The starting design is a 76-residue minibinder that sits against a 2,3-diphosphoglycerate-dependent phosphoglycerate mutase from Eubacteriales, mainly through its first and fourth helices.

Target sequence: MCMEEEMKLYLIRHGETDWNVKRRFQGRSDIPLNEEGRRLARITAQALMHVPFNKIYTSPLKRAYETAMIIKGDRNIPVIEEPRIIEISFGEYEGLCCGKDNYNIPDPAFMNFFDKPEAYIPPKGAERIEELKIRTGDFLQEIVHNKNMENDTILVSTHGAALRGLLSNIRRIGIEDFWRGGVHKNCAVTIVEVNHGQTLIMEEGKTYY

Starting binder: MEGLNPEEREALRRFMVMYMSARPESRAAAAEYFRTHPDPEVREAFRRAEAGTASAEQSNRLARELADFIYDRKFQ

Backbone model:
């Protein structure tokens, strides 16, 4: 079988945390993986054991970094912390819960983040969705046009909204459609082929568990 | 909302901010969710909210249920 190899990006959403389970907004809060998150990351690592990763970019937050390290396994490859793929900040709303049993969101318009992103007004200290889209786009453009990485297979460990930022740039979709496709499951993998700066999504949101 | 006291009006407004700002297809999904909700108190609350007669407790319950439903559609 002859396959034409170009750059491949494996985009992964971090494993589960206790705040995922409790429906608490994490953003920049540095919540670690829970045991289930580590278990699913190990299953994912096994499924990807034969993928020849050359390097890893990871959000600096523990949950993304730990997921990346589990996938890395015994490979002797560089792991680069990349601030442009850190999760969106929720500012003063970090830690608040939108689950019905513990709901404590002060401004109901905050839910526009999911349901009407073009109308979303971030709370104090939070990041706009447009800001997230811009910084994830800057990272993407740098990577897909880097001639030194044209044949690399790269793992990118990131977060729910940051991953949507990357995909919105690949698909060239506006803020109103930011959530088209939903939030990927924890440890879900999206595979992007890159050929001369052109991106094609080969698999989106695939889980191995 | 005529006939509601200020607390009732504010609670209903908080629910309606989430419910009415959604795109038509999302709002339709939320309406179906409420009409088929397993808890009859939620089904009644929704009927009363549509009629503009929900109590503050009913409207607050709907807001919590709707936020949870919105999350489920995005962060499952």
């Amino acid at each position: 079988m002859c396959m034409e190899e170009e750059m491949k990006l494996y985009l992964i959403r971090h494993g589960e945390t206790d705040w995922n389970v409790k429906r608490r907004f994490q953003g920049r809060s540095d919540i670690p993986l829970n045991e289930e998150g580590r278990r699913l990351a190990r299953i994912t690592a096994q499924a990807l054991m034969h993928v020849p990763f050359n390097k890893i970019y990871t959000s600096p937050l523990k949950r993304a970094y730990e997921t990346a390290m589990i996938i890395k396994g015994d490979r002797n490859i560089p792991v680069i912390e990349e601030p442009r793929i850190i999760e969106i900040s929720f500012g003063e709303y970090e830690g608040l819960c939108c689950g019905k049993d513990n709901y404590n969101i002060p401004d109901p318009a905050f839910m526009n983040f999911f349901d009407k992103p073009e109308a979303y007004i971030p709370p104090k200290g939070a990041e706009r969705i447009e800001e997230l889209k811009i910084r994830t786009g800057d990272f993407l453009q740098e990577i897909v046009h880097n001639k030194n990485m044209e044949n690399d297979t790269i793992l990118v460990s990131t977060h729910g909204a940051a991953l949507r930022g990357l995909l919105s740039n690949i698909r060239r979709i506006g803020i109103e459609d930011f959530w088209r496709g939903g939030v990927h499951k924890n440890c879900a993998v999206t595979i992007v082929e890159v050929n001369h700066g052109q991106t094609l999504i080969m698999e989106e949101g695939k889980t191995y568990y | 909302m005529e006939g509601l006291n200020p607390e009732e009006r504010e609670a209903l407004r908080r629910f309606m901010v989430m419910y009415m700002s959604a795109r038509p297809e999302s709002r339709a999904a939320a309406a179906e969710y409420f009409r088929t909700h397993p808890d009859p108190e939620v089904r009644e609350a929704f009927r009363r909210a549509e009629a503009g007669t929900a109590s503050a407790e009913q409207s607050n319950r709907l807001a919590r249920e709707l936020a949870d439903f919105i999350y489920d559609r995005k962060f499952q």

Binder helix 1 lies over target Pro108, Ala109 and Met111. Helix 4 runs from target Lys100 and Tyr103 toward Phe114 and Val183. Both chains have an Arg23: the binder's pairs with target Glu118, and the target's with binder Asp68 and Asp72.

All structures and outcomes here are computed, with verdicts resting on predicted interface scores and no measured affinities. Each variant mutates the incumbent, the best binder so far.

## Variant 1: Asp72→Trp

What happens when helix 4 trades an acid for a large aromatic ring?

Prediction: Asp72→Trp is far inferior by the score. The salt bridge to target Arg23 is no longer possible, and the binder cannot be placed reliably. The starting interface may depend on that charge pair.

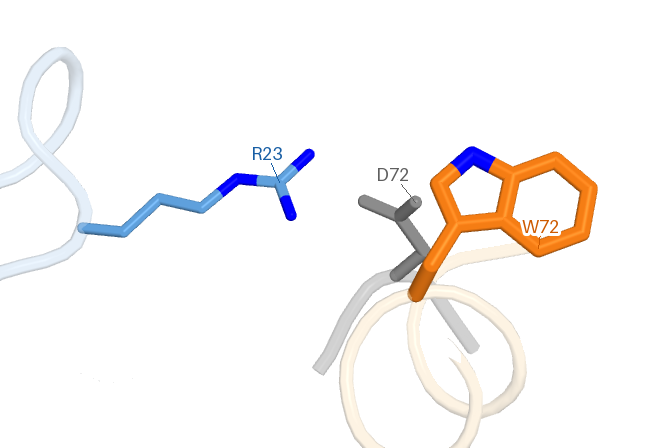
Asp72→Trp beside target Arg23, with the old side chain gray, the new one orange and target residues blue. Only one of the repeated predictions is pictured each time, with dashes for its possible hydrogen bonds; a bond that most other predictions lack is treated as absent in the text.

## Variant 2: Val17→Leu

Does a slightly longer side chain suit helix 1?

Prediction: Val17→Leu scores as far inferior to the start. Valine rests against target Pro108 and Ala109, whereas leucine yields no trustworthy pose. Its extra reach may disturb this design's fit.

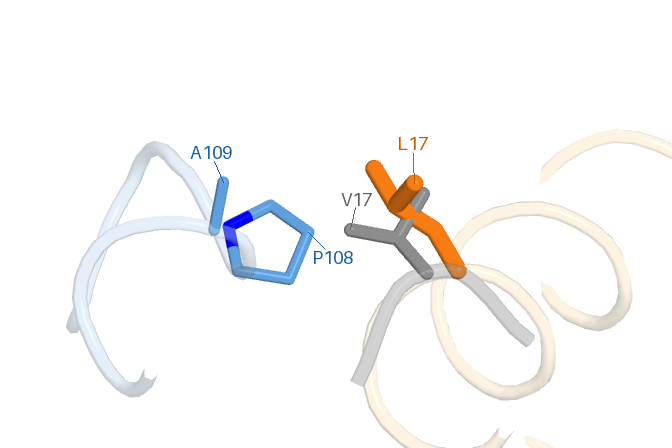
Val17→Leu with target Pro108 and Ala109.

## Variant 3: Ala67→Leu

How does helix 4 respond to more hydrophobic bulk?

Prediction: By the score, Ala67→Leu is markedly inferior. Alanine tucks against target Tyr103 and Met111, probably with little room to spare. With leucine, the binder's placement becomes uncertain.

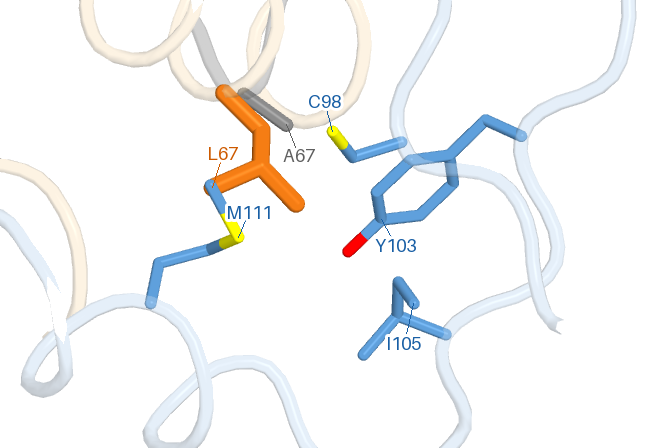
Ala67→Leu, laid onto the earlier pose, among target Cys98, Tyr103, Ile105 and Met111.

## Variant 4: Tyr71→Glu

What about another acid near target Arg23?

Prediction: Tyr71→Glu comes out far inferior, with no dependable pose. The helix 4 tyrosine packs against target Arg23, Cys98 and Phe114, and a negative charge presumably cannot replace the ring's broad surface.

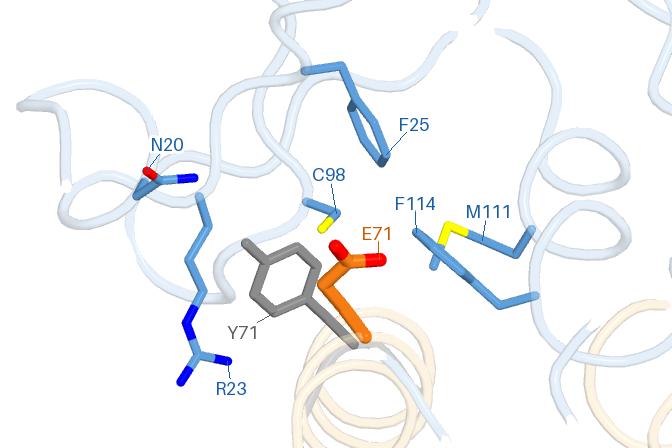
Tyr71→Glu, overlaid on the earlier pose, with target residues including Arg23, Cys98 and Phe114.

## Variant 5: Ala67→Pro

How does compact proline fare in alanine's place?

Prediction: The score rates Ala67→Pro far inferior. Alanine's fit against target Tyr103 and Met111 gives way to an uncertain complex. Proline lacks the backbone NH needed for helical hydrogen bonding and likely distorts helix 4.

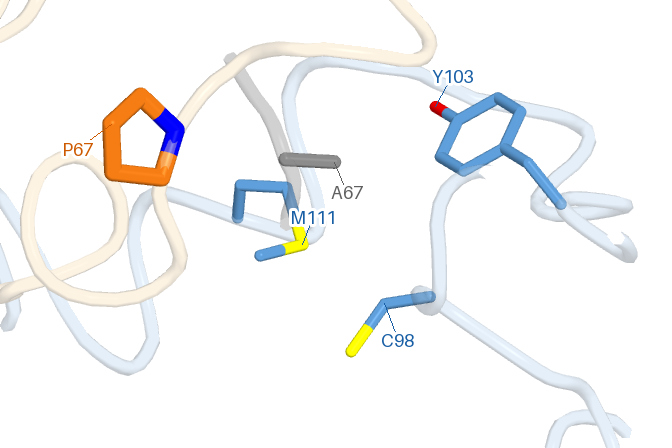
Ala67→Pro, superimposed on the earlier pose, near target Cys98, Tyr103 and Met111.

## Variant 6: Val17→Phe

Does an aromatic ring belong opposite target Pro108?

Prediction: Val17→Phe is greatly inferior, so the start remains the incumbent. Rings can stack on proline, but this variant has no credible placement. Phenylalanine may be too large for valine's spot against target Pro108 and Ala109.

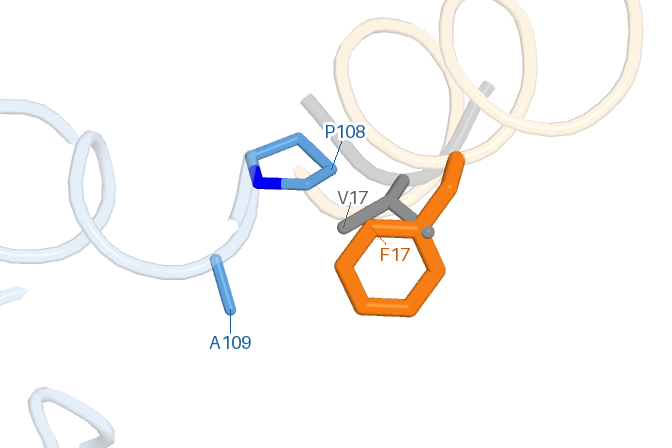
Val17→Phe facing target Pro108 and Ala109.

## Variant 7: Lys74→Val

What does a short nonpolar side chain do near the end of helix 4?

Prediction: Lys74→Val is superior by the score and becomes the incumbent. Valine keeps lysine's contacts with target Phe114 and Trp179 and its backbone hydrogen bond to target Val183, while also packing against Val183. This hydrophobic patch plausibly prefers a compact, uncharged partner.

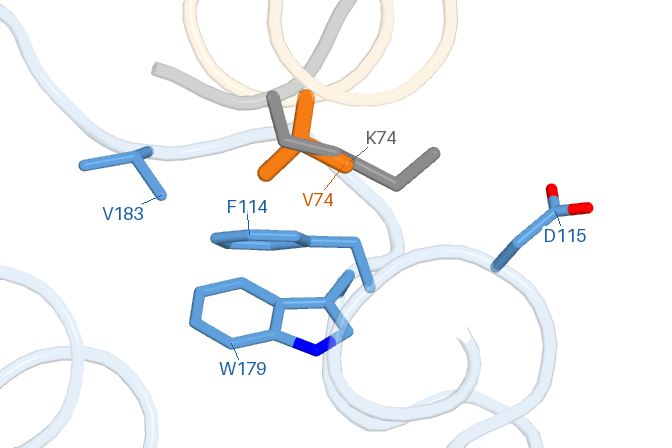
Lys74→Val among target Phe114, Asp115, Trp179 and Val183.

## Variant 8: Asp72→Trp

How does tryptophan fare with binder Val74 in place?

Prediction: Asp72→Trp now scores about level and is not kept. The ring lies against target Arg23, replacing the salt bridge. Binder Arg23 and Ser26 gain hydrogen bonds to target Asp115, while binder Val17 leaves target Ala109 and Asp68 loses its hydrogen bond to target Lys100. Val74 apparently lets the interface absorb a previously costly mutation.

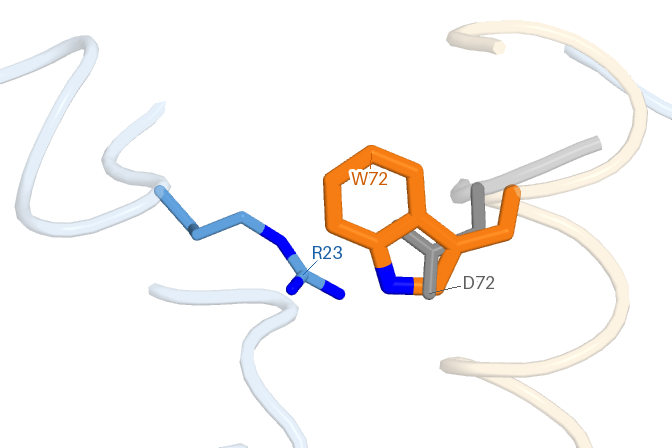
Asp72→Trp next to target Arg23.

## Variant 9: Ser21→Arg

What comes of a long, charged side chain on helix 1?

Prediction: Ser21→Arg is inferior to the incumbent. Serine hydrogen-bonds to target Asn112, while arginine only grazes target Ala109, Asn112 and Lys116. It seems to add bulk and charge without finding a partner.

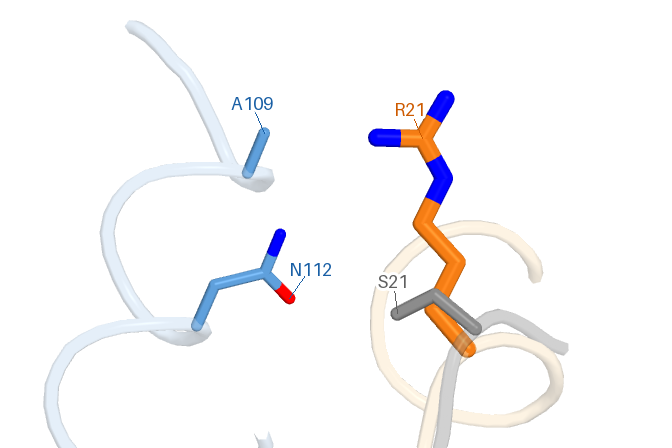
Ser21→Arg near target Ala109 and Asn112.

## Variant 10: Ala63→Leu

Does size matter at a position with no consistent target contact?

Prediction: Ala63→Leu earns a superior score and is carried forward. Leucine reaches from helix 4 to target Tyr103, probably covering aromatic surface that alanine leaves exposed.

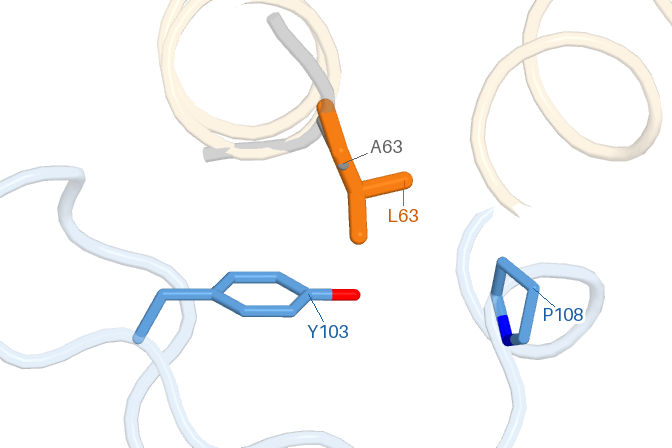
Ala63→Leu with target Tyr103 and Pro108.

## Variant 11: Leu63→Phe

What if that side chain grows into a ring?

Prediction: Leu63→Phe is inferior by the score, so leucine stays. Phenylalanine keeps target Tyr103 and adds Pro108, and binder Arg23 gains hydrogen bonds to target Asp115. However, binder Arg14, Val17 and Met18 lose contacts with target Pro106, Ala109 and Pro108, respectively. The ring may be nudging helix 1 aside.

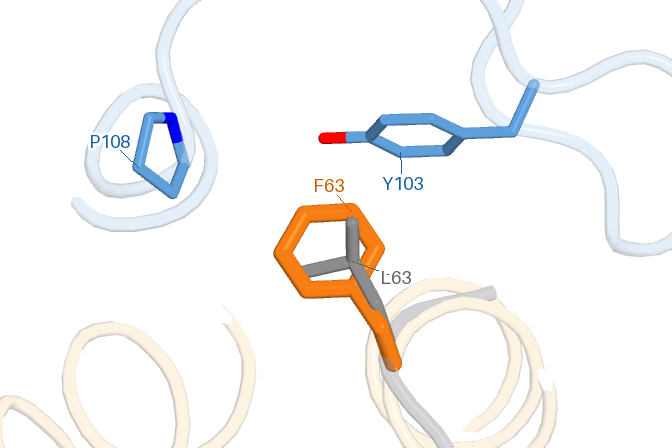
Leu63→Phe beside target Tyr103 and Pro108.

## Variant 12: Ser26→Thr

Does one methyl group on helix 2 make a difference?

Prediction: Ser26→Thr rates as superior and joins the incumbent. Threonine retains serine's hydrogen bond to target Asp115 and adds packing there, which may steady the adjacent loop: binder Arg23 gains contacts with target Asp115 and Lys116. Meanwhile, binder Ser21 and Asp68 lose hydrogen bonds to target Asn112 and Lys100, and binder Ile70 leaves Asp115.

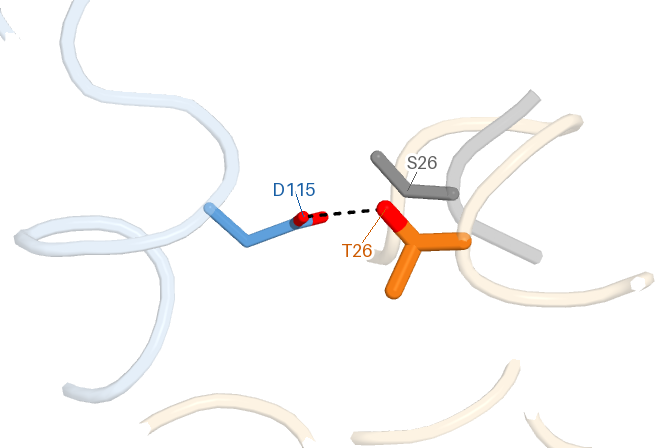
Ser26→Thr at target Asp115.

## Variant 13: Phe75→His

How does a smaller, more polar ring do at the tip of helix 4?

Prediction: By the score, Phe75→His is superior, and it is retained. Both rings rest on target Phe114 and Val183. Binder Asp68 regains its hydrogen bond to the backbone of target Lys100, but the local contacts do not explain the gain.

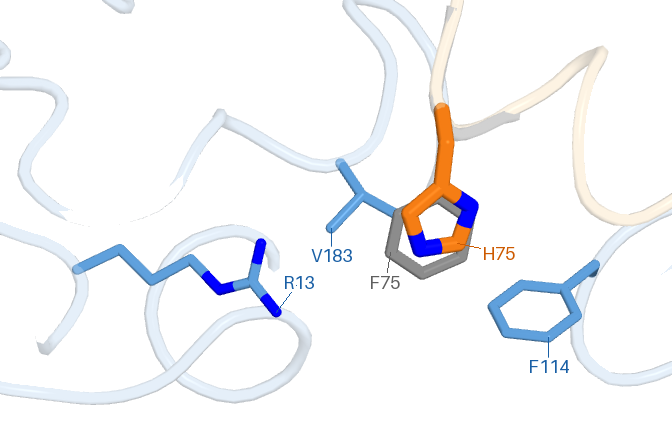
Phe75→His with target Arg13, Phe114 and Val183.

## Variant 14: Asp68→Glu

What follows from lengthening an acid on helix 4?

Prediction: Asp68→Glu is roughly a tie, and aspartate stays. Either acid forms a salt bridge with target Arg23 and hydrogen-bonds to the backbone of target Lys100, which may be what matters. Added contacts with target Cys98 and Gly99, and a restored bond from binder Ser21 to target Asn112, bring no clear benefit.

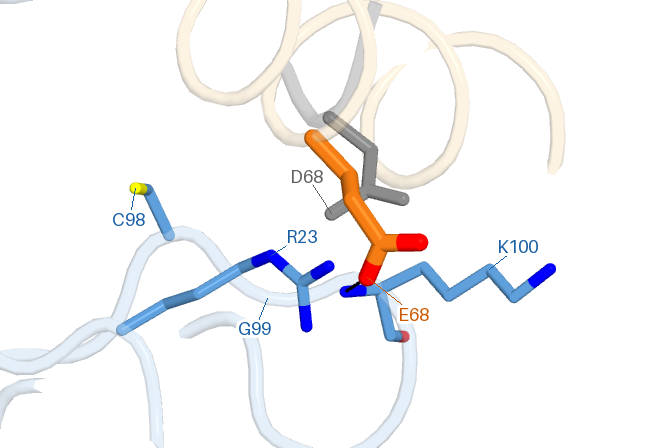
Asp68→Glu among target Arg23, Cys98, Gly99 and Lys100.

## Variant 15: Glu65→Leu

What if the residue facing target Lys100 turns nonpolar?

Prediction: Glu65→Leu leaves the score about unchanged and is not adopted. Glutamate's salt bridge to Lys100 disappears, leucine finds no lasting contact, and binder Asp68 loses its hydrogen bond to that lysine. This charge pair appears to contribute little.

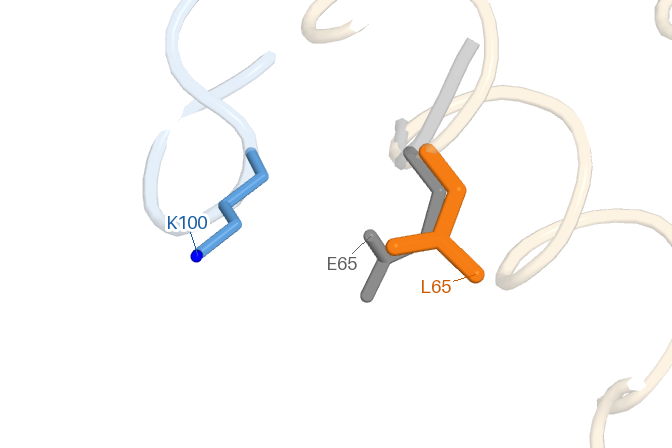
Glu65→Leu opposite target Lys100.

## Variant 16: Val17→Leu

How does the current incumbent take leucine on helix 1?

Prediction: This time Val17→Leu scores on a par, and valine remains. Leucine holds on to target Pro108 but loses Ala109. The accumulated mutations seem to make the interface more forgiving than at the start.

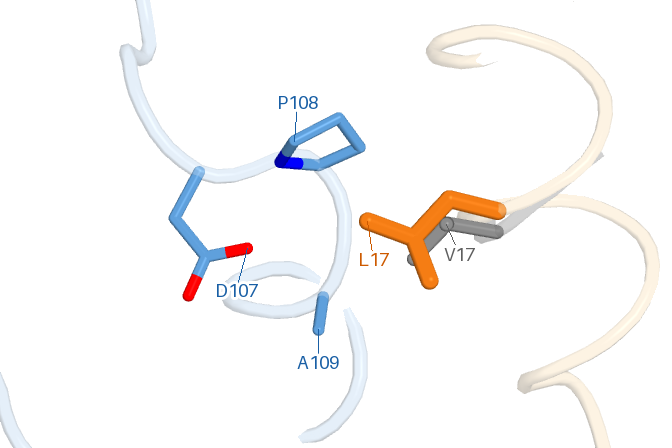
Val17→Leu near target Asp107, Pro108 and Ala109.

## Variant 17: Arg64→Leu

How does leucine compare with arginine on helix 4?

Prediction: Arg64→Leu is comparable by the score, so the incumbent stands. Leucine keeps arginine's packing against target Tyr103 but none of its contacts with Lys100. Binder Met18 and Ala67 also lose packing against target Tyr103 and Met111, respectively, and Asp68 its hydrogen bond to Lys100. The contacts leave unexplained why this costs so little.

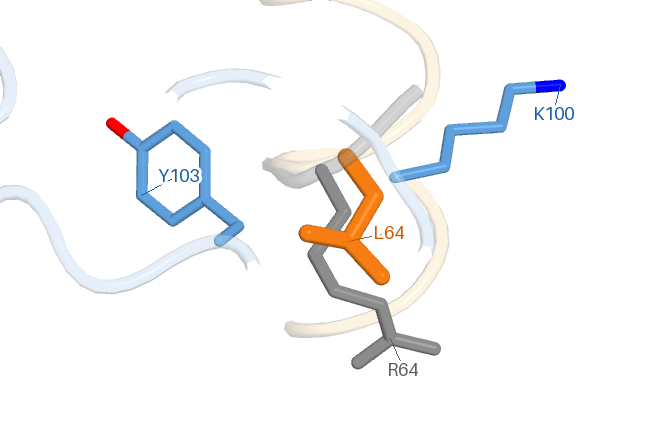
Arg64→Leu with target Lys100 and Tyr103.

## What this target wants

The best design is variant 13, carrying Ser26→Thr + Ala63→Leu + Lys74→Val + Phe75→His. It is far superior to the start by the score, and its interface is predicted with confidence.

Final binder: MEGLNPEEREALRRFMVMYMSARPETRAAAAEYFRTHPDPEVREAFRRAEAGTASAEQSNRLLRELADFIYDRVHQ

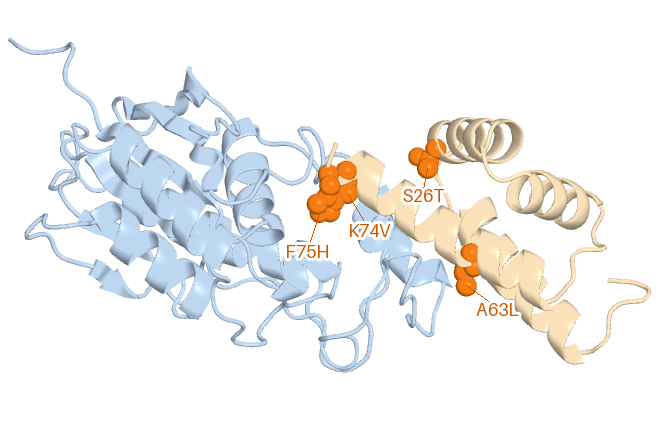
The final complex, with the target pale blue, the binder pale orange and side chains that differ from the start as orange spheres.

The predictions favor a helix 4 whose side chains are sized to the target's hydrophobic surface: leucine at 63 against Tyr103, small alanine at 67 against Tyr103 and Met111, and tyrosine at 71 across Arg23, Cys98 and Phe114. Beside target Phe114 and Val183, they prefer valine at 74 and histidine at 75. On helix 1, binder Val17 and Met18 cover target Pro108.

Polar contacts surround this core. Threonine is favored at 26, where it joins binder Arg23 in engaging target Asp115. Acids at 68 and 72 meet target Arg23, with either length accepted at 68. The charges at 64 and 65 each look dispensable.

The predictions argue against leucine or proline at 67, phenylalanine at 17 or 63, glutamate at 71 and arginine at 21. Leucine at 17 and tryptophan at 72 are very costly in the starting design and merely neutral later, so a mutation is best judged in the binder that will carry it.